User: My target is a DUF1492 domain-containing protein: MRFHWLKDYQELDEQILYLKWNLNKSKLELNRWVCGDLANVRIEKNSRTSSLEENIQKIENELELLIEQKEEMLLLIDSFSGIDNQIVKMKYVDQMSLEDIAESVGYSSSYVRQRHAEIRKTLNFLDEYEHRQADRLKKENEIDFYNSEKYKEQLSLF

My starting nanobody is: QVQLQESGGGLVQAGDSLRLSCAASGRTFLLDAMGWFRQAPGKEREFVAASDYRTEYADSVKGRFTISRNNAKNTVYLQMNSLKPEDTAVYYCVASNFSARRLRERPNSTTYWGQGTQVTVSS

Structure prediction before any mutation:
């Protein structure tokens, strides 16, 4: 998972951006019913505002969970030190090419590629370790089932 | 990748107000929180305020300072009211992939810093 973590980080970040956009859209629509041009449409207002408020809360809950996951990955990046920390951050958070990273940090492309290969070996090791941990915890914990049901309910609203 | 440019600092009297601005440029789509730290002479940098989809304030400025954002301009503002001599510091704009809550706890290696703007509050 941490070797695929890089893909997961980008997809997680994109999902966070989508939920932020969707949250803003939902809040603007709610404002139309509460304060805006739809506020006087009496018959439909209470049903629409209750549904929108429920949807907004679900988006906010999902957003908080995804942001916490992203922050755990950023803390993992901080466990790398020196040039490796800079490479990991620039490659995976800033989405830079290894060539651009080398230019930015003032090292050869060959050196930066070497460090990146060592970083990937470390991430692969962590993926193998966490995969074994996840299999063990799956037998003792139903958090993944609860989260899956929560995400499925969220997706059905969009 | 991300550049931050502060403005609005200066010399004021106790009780006055100032408004700081900070504009982000570059790869701003990577940012979640923007905010402010400050460093008084001879002291460590300390958190002032930050905003993402919510706001966080240091206890020492709560009620006197207000953070706001214009996301379309990638700009954060700090309205500083009822300024006191102990507010004298260099104020640094920050931007981060961290949430405002996590930034309040501590910055990390994904935090971008501005050059700072001096705020001086005389009695």
């Amino acid at each position: 998972m941490r070797f695929h973590w890089l893909k997961d980080y980008q997809e997680l970040d994109e999902q966070i951006l989508y939920l932020k956009w969707n949250l803003n859209k939902s809040k603007l629509e709610l404002n139309r019913w509460v304060c805006g041009d739809l506020a006087n449409v009496r018959i439909e207002k209470n049903s629409r505002t209750s549904s929108l408020e429920e949807n907004i809360q679900k988006i906010e809950n999902e957003l908080e969970l995804l942001i916490e996951q992203k922050e755990e990955m950023l803390l993992l990046i901080d466990s790398f030190s020196g040039i490796d920390n800079q490479i990991v951050k620039m490659k995976y958070v800033d989405q830079m090419s290894l060539e651009d990273i080398a230019e930015s940090v003032g090292y050869s492309s060959s050196y930066v590629r070497q460090r990146h290969a060592e970083i990937r070996k470390t991430l692969n090791f962590l993926d193998e370790y966490e995969h074994r941990q996840a299999d063990r915890l799956k037998k003792e914990n139903e958090i993944d089932f609860y989260n899956s049901e929560k995400y499925k309910e969220q997706l059905s609203l969009f | 990748q991300v550049q931050l440019q502060e403005s609005g600092g200066g010399l004021v009297q106790a009780g006055d107000s100032l408004r700081l601005s900070c504009a982000a440029s570059g790869r701003t789509f990577l940012l979640d929180a923007m905010g402010w730290f400050r460093q008084a002479p001879g002291k460590e940098r300390e958190f002032v305020a930050a905003s993402d989809y919510r706001t966080e304030y240091a206890d020492s400025v709560k009620g006197r300072f207000t953070i706001s954002r214009n996301n379309a301009k990638n700009t954060v503002y700090l309205q500083m009211n009822s300024l006191k001599p102990e507010d004298t510091a260099v104020y640094y704009c920050v931007a981060s992939n961290f949430s405002a809550r996590r930034l309040r706890e501590r910055p990390n290696s994904t935090t971008y810093w501005g050059q700072g703007t001096q705020v001086t509050v005389s009695s």

How does it sit?

Advisor: All structures and outcomes here are computed, not measured. Numbering runs sequentially along each chain, without an antibody scheme.

The nanobody lies against target helices. In CDR3, Phe98 rests on target Glu71, Leu74 and Leu75, while Ser99 and Arg102 engage that glutamate. In CDR2, Tyr53 meets target Ile67, and in CDR1, Asp32 pairs with target Lys20 and Lys70. This design is our first incumbent, the best so far.

User: Binder Phe98 covers those leucines, and Ser99 hydrogen-bonds to target Glu71. Does binding survive Phe98 to Ile with Ser99 to Thr intact?

Advisor: No, predicted binding weakens. No reliable pose emerges, so contacts cannot explain why.

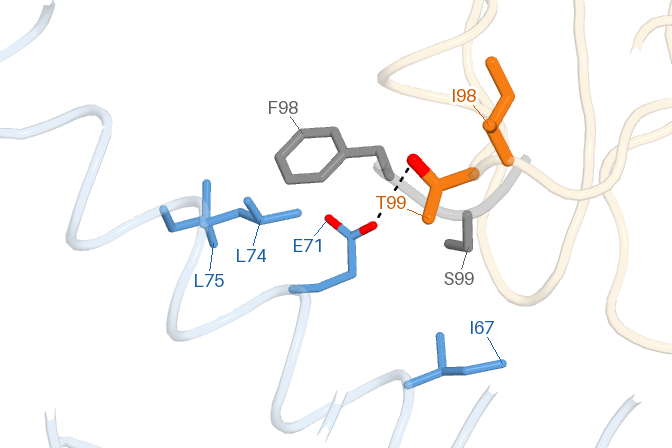
Phe98 to Ile and Ser99 to Thr (old gray, new orange), with target Glu71, Leu74 and Leu75 in blue. Here and below, any dashes link polar atoms that lie close in one sampled model; a bond that most other predictions lack is treated as absent in the text.

User: Binder Leu31 lacks steady contacts, and Arg54 grazes target Glu64. Would skipping Leu31 to Ser with Arg54 to Lys mean missing a better binder?

Advisor: Yes, predicted binding is far better, and this variant becomes the incumbent. Ser31 hydrogen-bonds to target Asp13, touches Leu17 and bonds through its backbone to Lys20. Binder Asp52 and Tyr53 also engage that lysine, while Lys54 holds nothing steadily. A small polar residue may seat CDR1 better, though neither substitution is isolated.

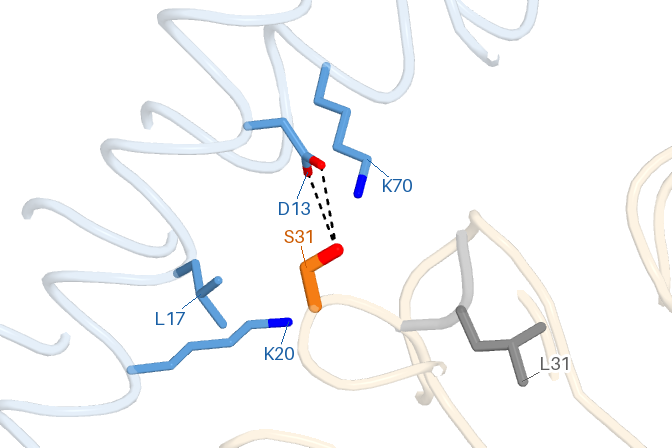
Leu31 to Ser near target Asp13, Leu17 and Lys20, with the old binder overlaid on the new pose.

User: Binder Ser109 hydrogen-bonds to target Asp78, and Thr110 touches target Lys89. Does Ser109 to Val with Thr110 to Glu leave binding unchanged?

Advisor: No, predicted binding drops sharply. Val109 only brushes target Asp78, and Glu110 pairs with target Lys89 but approaches that aspartate. The lost hydrogen bond and charge repulsion probably outweigh the new salt bridge.

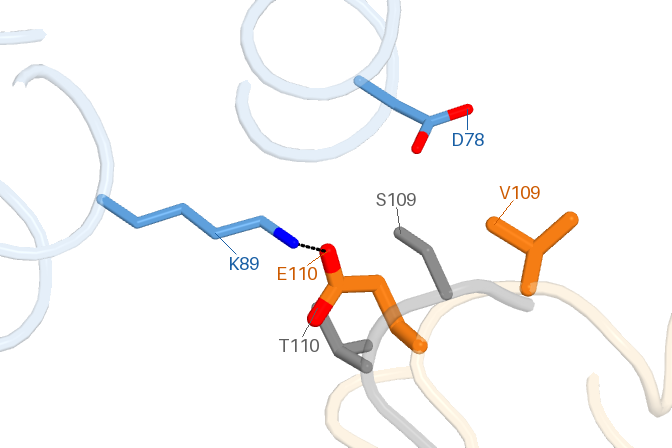
Ser109 to Val and Thr110 to Glu beside target Asp78 and Lys89.

User: Binder Leu30 skims target Leu17 and Lys20, and Asp32 pairs with target Lys70. How does Leu30 to Gly with Asp32 to Tyr affect the favorability of binding?

Advisor: It is essentially unaffected in the prediction, so the incumbent stays. Gly30 grazes target Leu17, Tyr32 has no steady partner, and binder Thr110 reaches target Leu74. The lost salt bridge seems dispensable.

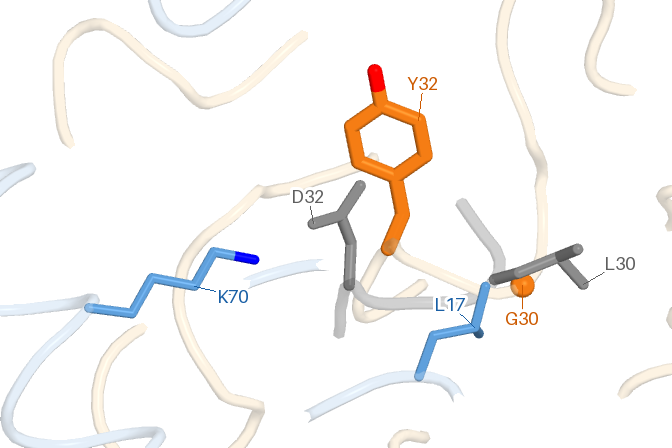
Leu30 to Gly and Asp32 to Tyr near target Leu17 and Lys70.

User: Binder Ser31 bonds to target Asp13 and Lys20, and Phe98 covers target Glu71, Leu74 and Leu75. What's Ser31 to Leu with Phe98 to Trp likely to do?

Advisor: It is expected to diminish binding. Leu31 loses its partners, Trp98 leaves target Leu74, and binder Asp52 loses its salt bridge. These losses may outweigh new polar contacts from binder Asn97 and Arg101.

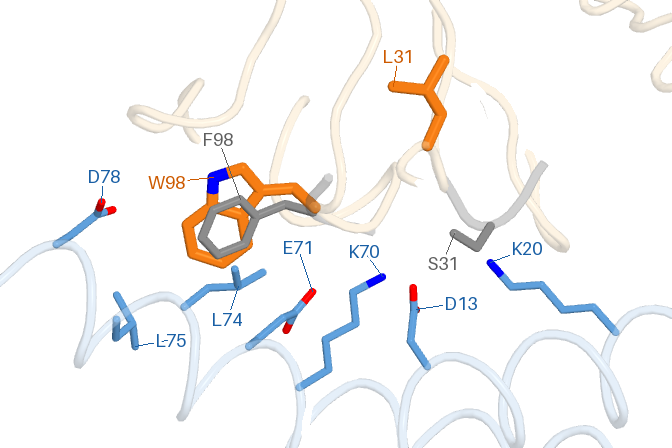
Ser31 to Leu and Phe98 to Trp with target Asp13, Lys20, Glu71 and Leu74.

User: Binder Ser31 engages target Asp13, while Tyr53 lies against target Lys20, Leu23, Leu63 and Ile67. Does binding survive Ser31 to Asn with Tyr53 to Ser?

Advisor: No, modelled binding weakens greatly. Asn31 still bonds to target Asp13, but Ser53 touches only target Lys20, and binder Asp52 loses its salt bridge. Uncovering the hydrophobic patch plausibly contributes.

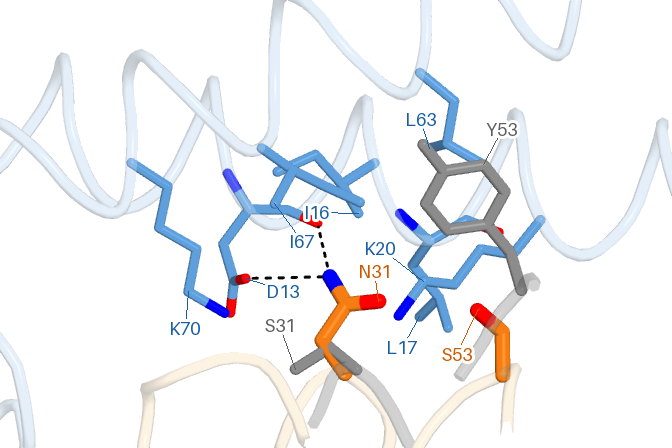
Ser31 to Asn and Tyr53 to Ser with target Asp13, Lys20, Leu63 and Ile67.

User: Binder Asp32 pairs with target Lys70, and Tyr53 covers that patch. Would dropping Asp32 to Asn with Tyr53 to Lys cost me a better binder?

Advisor: No, predicted binding declines steeply. There is no trustworthy pose, though lysine may suit the hydrophobic patch poorly.

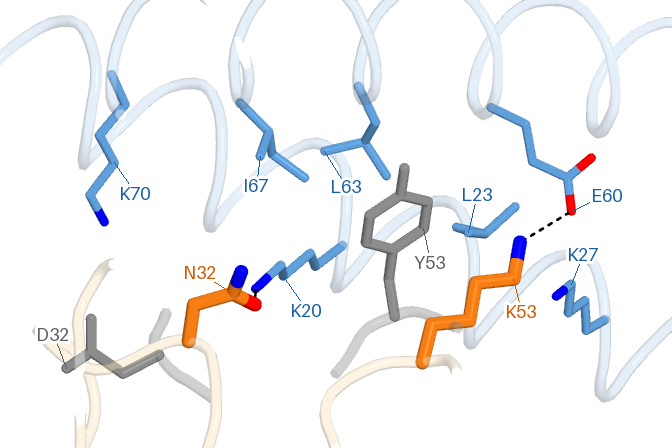
Asp32 to Asn and Tyr53 to Lys near target Leu23, Leu63, Ile67 and Lys70.

User: Binder Asp32 and Ser109 bond to target Lys70 and Asp78, respectively. Does Asp32 to Tyr with Ser109 to Tyr leave binding unchanged?

Advisor: No, predicted binding rises greatly, making this the incumbent. Tyr109 spreads across target Leu74, Ile77, Asp78, Asn85 and Lys89, hydrogen-bonding to the leucine's backbone. Binder Leu30 settles against target Lys20 and Trp21. Tyr32 lacks steady contacts, so the broad coverage from 109 is the likelier explanation, though untested alone.

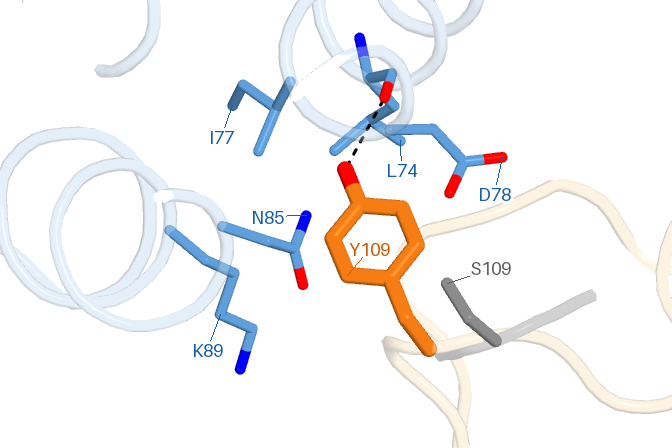
Ser109 to Tyr among target Leu74, Ile77, Asp78, Asn85 and Lys89.

User: Binder Leu30 now contacts target Leu17, Lys20 and Trp21, while binder Asn108 holds nothing steadily. How does Leu30 to Ile with Asn108 to Gly affect binding?

Advisor: Computed binding becomes less favorable. Ile30 loses target Leu17 and its backbone bond, and binder Tyr109 loses its hydrogen bond. Altered branching or a looser CDR3 could be responsible.

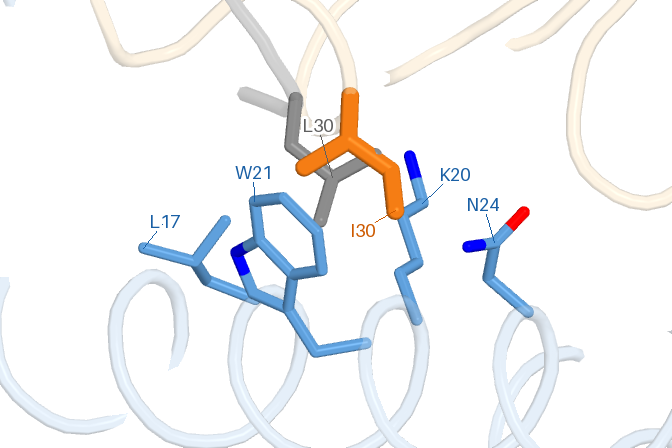
Leu30 to Ile beside target Leu17, Lys20 and Trp21.

User: Binder Tyr53 touches target Leu23, Glu60, Leu63 and Ile67, and Tyr109 covers the site around target Ile77. What should Tyr53 to Phe with Tyr109 to Lys do?

Advisor: Greatly diminish binding, by prediction. Phe53 keeps those neighbors, but Lys109 reaches only target Asp78 and Phe80. Lost ring packing at 109 is a plausible cause.

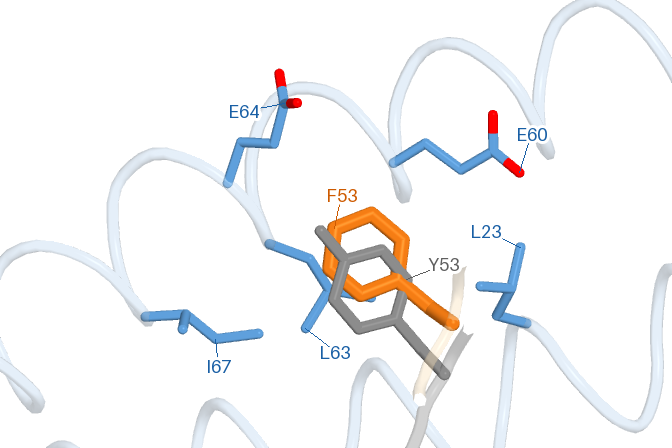
Tyr53 to Phe among target Leu23, Glu60, Leu63 and Ile67.

User: Binder Arg27 bonds to target Val93's backbone, and Asp52 pairs with target Lys20. Does binding survive Arg27 to Val with Asp52 to Asn?

Advisor: No, predicted binding is far weaker. Removing both charges may cost those interactions, but without a dependable pose that is conjecture.

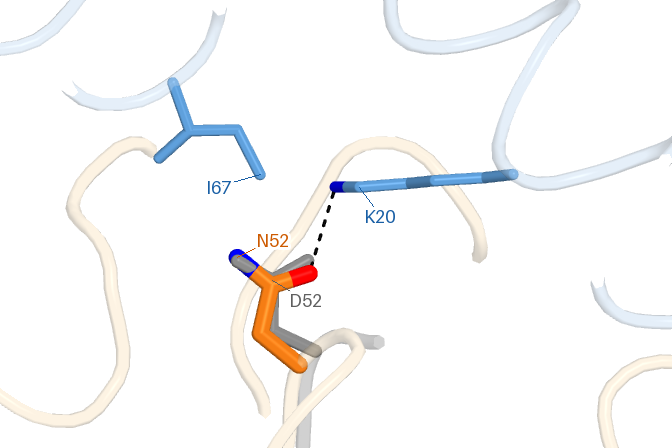
Asp52 to Asn near target Lys20 and Ile67.

User: Binder Leu30 and Asp52 both contact target Lys20. Would omitting Leu30 to Val with Asp52 to Ser mean missing an improvement?

Advisor: No, computed binding falls steeply. The pose is too uncertain to interpret, although shorter side chains might fail to reach that lysine.

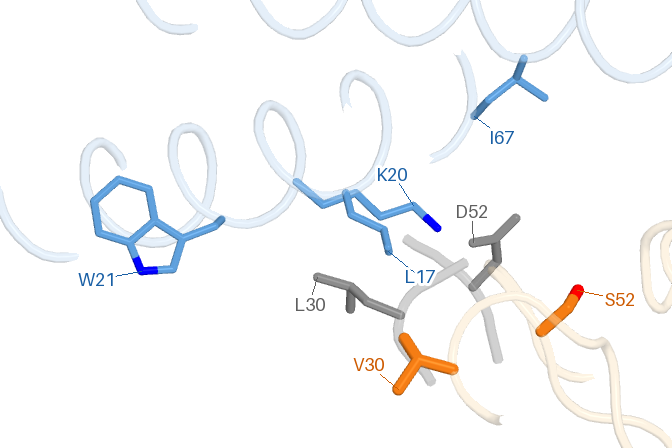
Leu30 to Val and Asp52 to Ser near target Leu17, Lys20 and Trp21.

User: Binder Arg27 holds target Val93, and Tyr53 covers the patch around target Leu63. Does Arg27 to Tyr with Tyr53 to Trp leave binding unchanged?

Advisor: No, predicted binding goes down. Trp53 adds target Lys20 and Glu64, but Tyr27 disengages and binder Tyr109 loses part of its hold. The bulkier ring may shift the binder, or the missing arginine may matter.

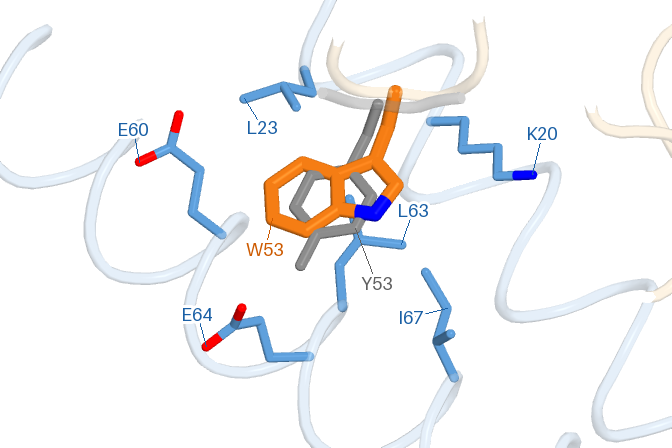
Tyr53 to Trp among target Lys20, Leu23, Leu63 and Glu64.

User: Binder Asp52 pairs with target Lys20, and Thr110 touches target Lys89. How does Asp52 to Glu with Thr110 to Asp affect favorability?

Advisor: It goes down in the prediction. Both new residues form salt bridges with those lysines, while binder Arg102 loses packing against target Glu71. These contacts do not clearly explain the decline.

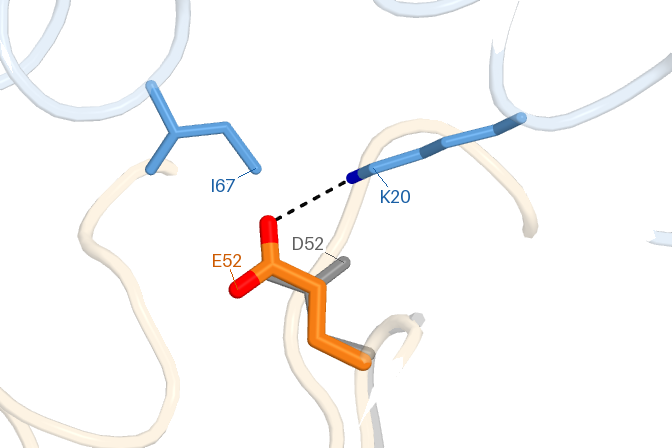
Asp52 to Glu beside target Lys20 and Ile67.

User: Binder Asn97 bonds through its backbone to target Lys70 and, like Tyr109, touches target Leu74. What's Asn97 to Phe with Tyr109 to Gln likely to do?

Advisor: It is expected to weaken binding severely. Phe97 only skims the surface, Gln109 grazes target Leu75, and binder Thr110 and Tyr112 release target Lys89. CDR3 apparently loses its seating.

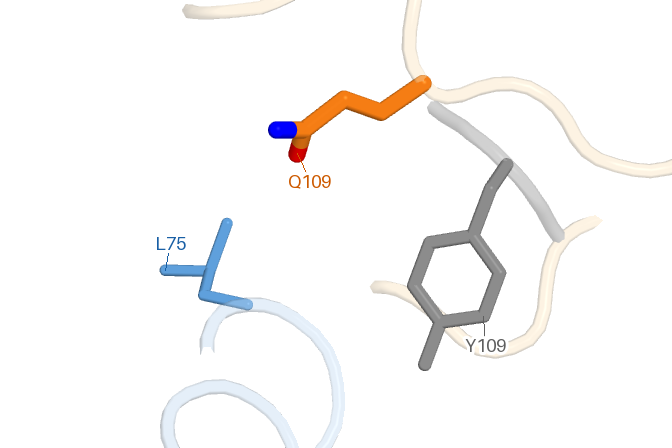
Tyr109 to Gln near target Leu75, with the old binder overlaid on the new pose.

User: Binder Arg102 pairs with target Glu71, and Tyr109 bonds to target Leu74. Does binding survive Arg102 to Leu with Tyr109 to Ser?

Advisor: No, modelled binding weakens greatly. Leu102 touches target Glu71 without a salt bridge, and Ser109 hydrogen-bonds to target Asp78 and Lys89. Losing the charge and the ring could each contribute.

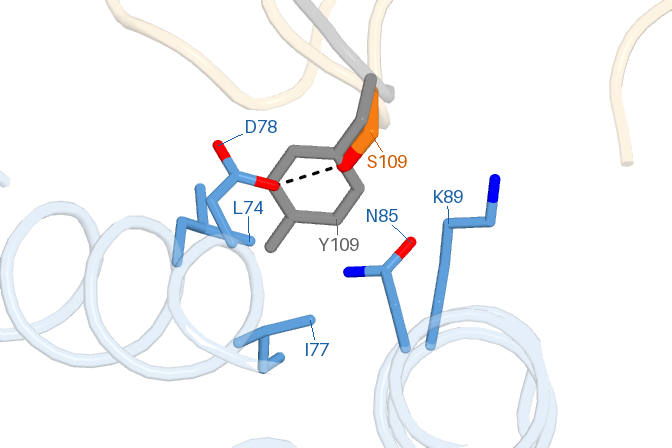
Tyr109 to Ser among target Leu74, Ile77, Asp78 and Lys89.

User: Binder Tyr53 and Tyr109 cover the patches around target Leu63 and Leu74. Would dropping Tyr53 to Arg with Tyr109 to Phe forfeit a better binder?

Advisor: No, predicted binding declines sharply. Arg53 pairs with target Glu60 but leaves Leu23 and Ile67, and binder Asp52 loses its salt bridge. Phe109 retains most packing without the hydrogen bond. Both sites may share the cost.

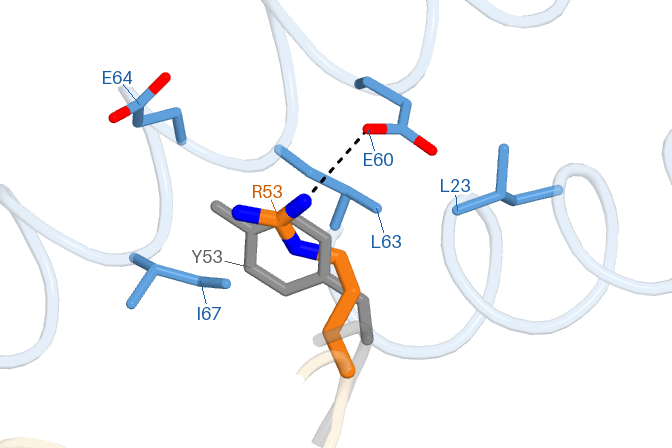
Tyr53 to Arg among target Leu23, Glu60, Leu63 and Ile67.

User: Which design is best overall?

Advisor: The incumbent carrying Leu31 to Ser, Asp32 to Tyr, Arg54 to Lys and Ser109 to Tyr. It has a confidently modelled interface and is predicted to bind far better than the start: QVQLQESGGGLVQAGDSLRLSCAASGRTFLSYAMGWFRQAPGKEREFVAASDYKTEYADSVKGRFTISRNNAKNTVYLQMNSLKPEDTAVYYCVASNFSARRLRERPNYTTYWGQGTQVTVSS

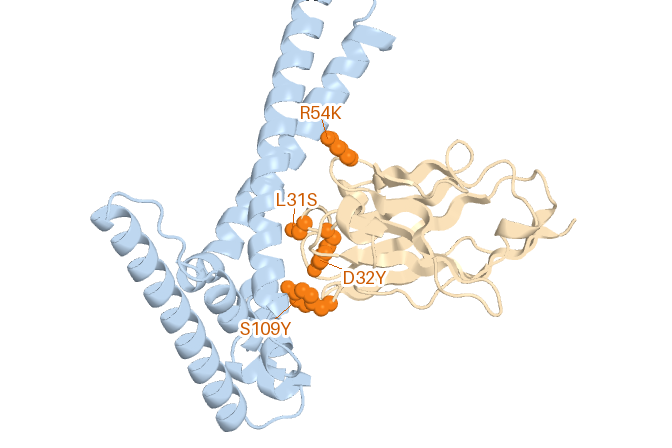
The final complex, target pale blue and binder pale orange, with substituted side chains as orange spheres.

User: What does this target want from a binder?

Advisor: The predictions favor aromatic rings on its hydrophobic patches: binder Tyr53 on target Leu23, Leu63 and Ile67, binder Phe98 on target Leu74 and Leu75, and binder Tyr109 beside target Ile77, where it also hydrogen-bonds to Leu74's backbone.

Around these, they favor Leu30 against target Trp21, small polar Ser31 at target Asp13, acidic Asp52 at target Lys20, Arg27 at target Val93's backbone, and Ser99 and Arg102 at target Glu71. Binder positions 32 and 54 make no steady contact.

Because substitutions come in pairs, individual preferences remain inferences. The predictions argue against small or charged replacements for the tyrosines at 53 and 109, neutralizing Asp52, placing an acid near target Asp78, and trading established packing for a new salt bridge.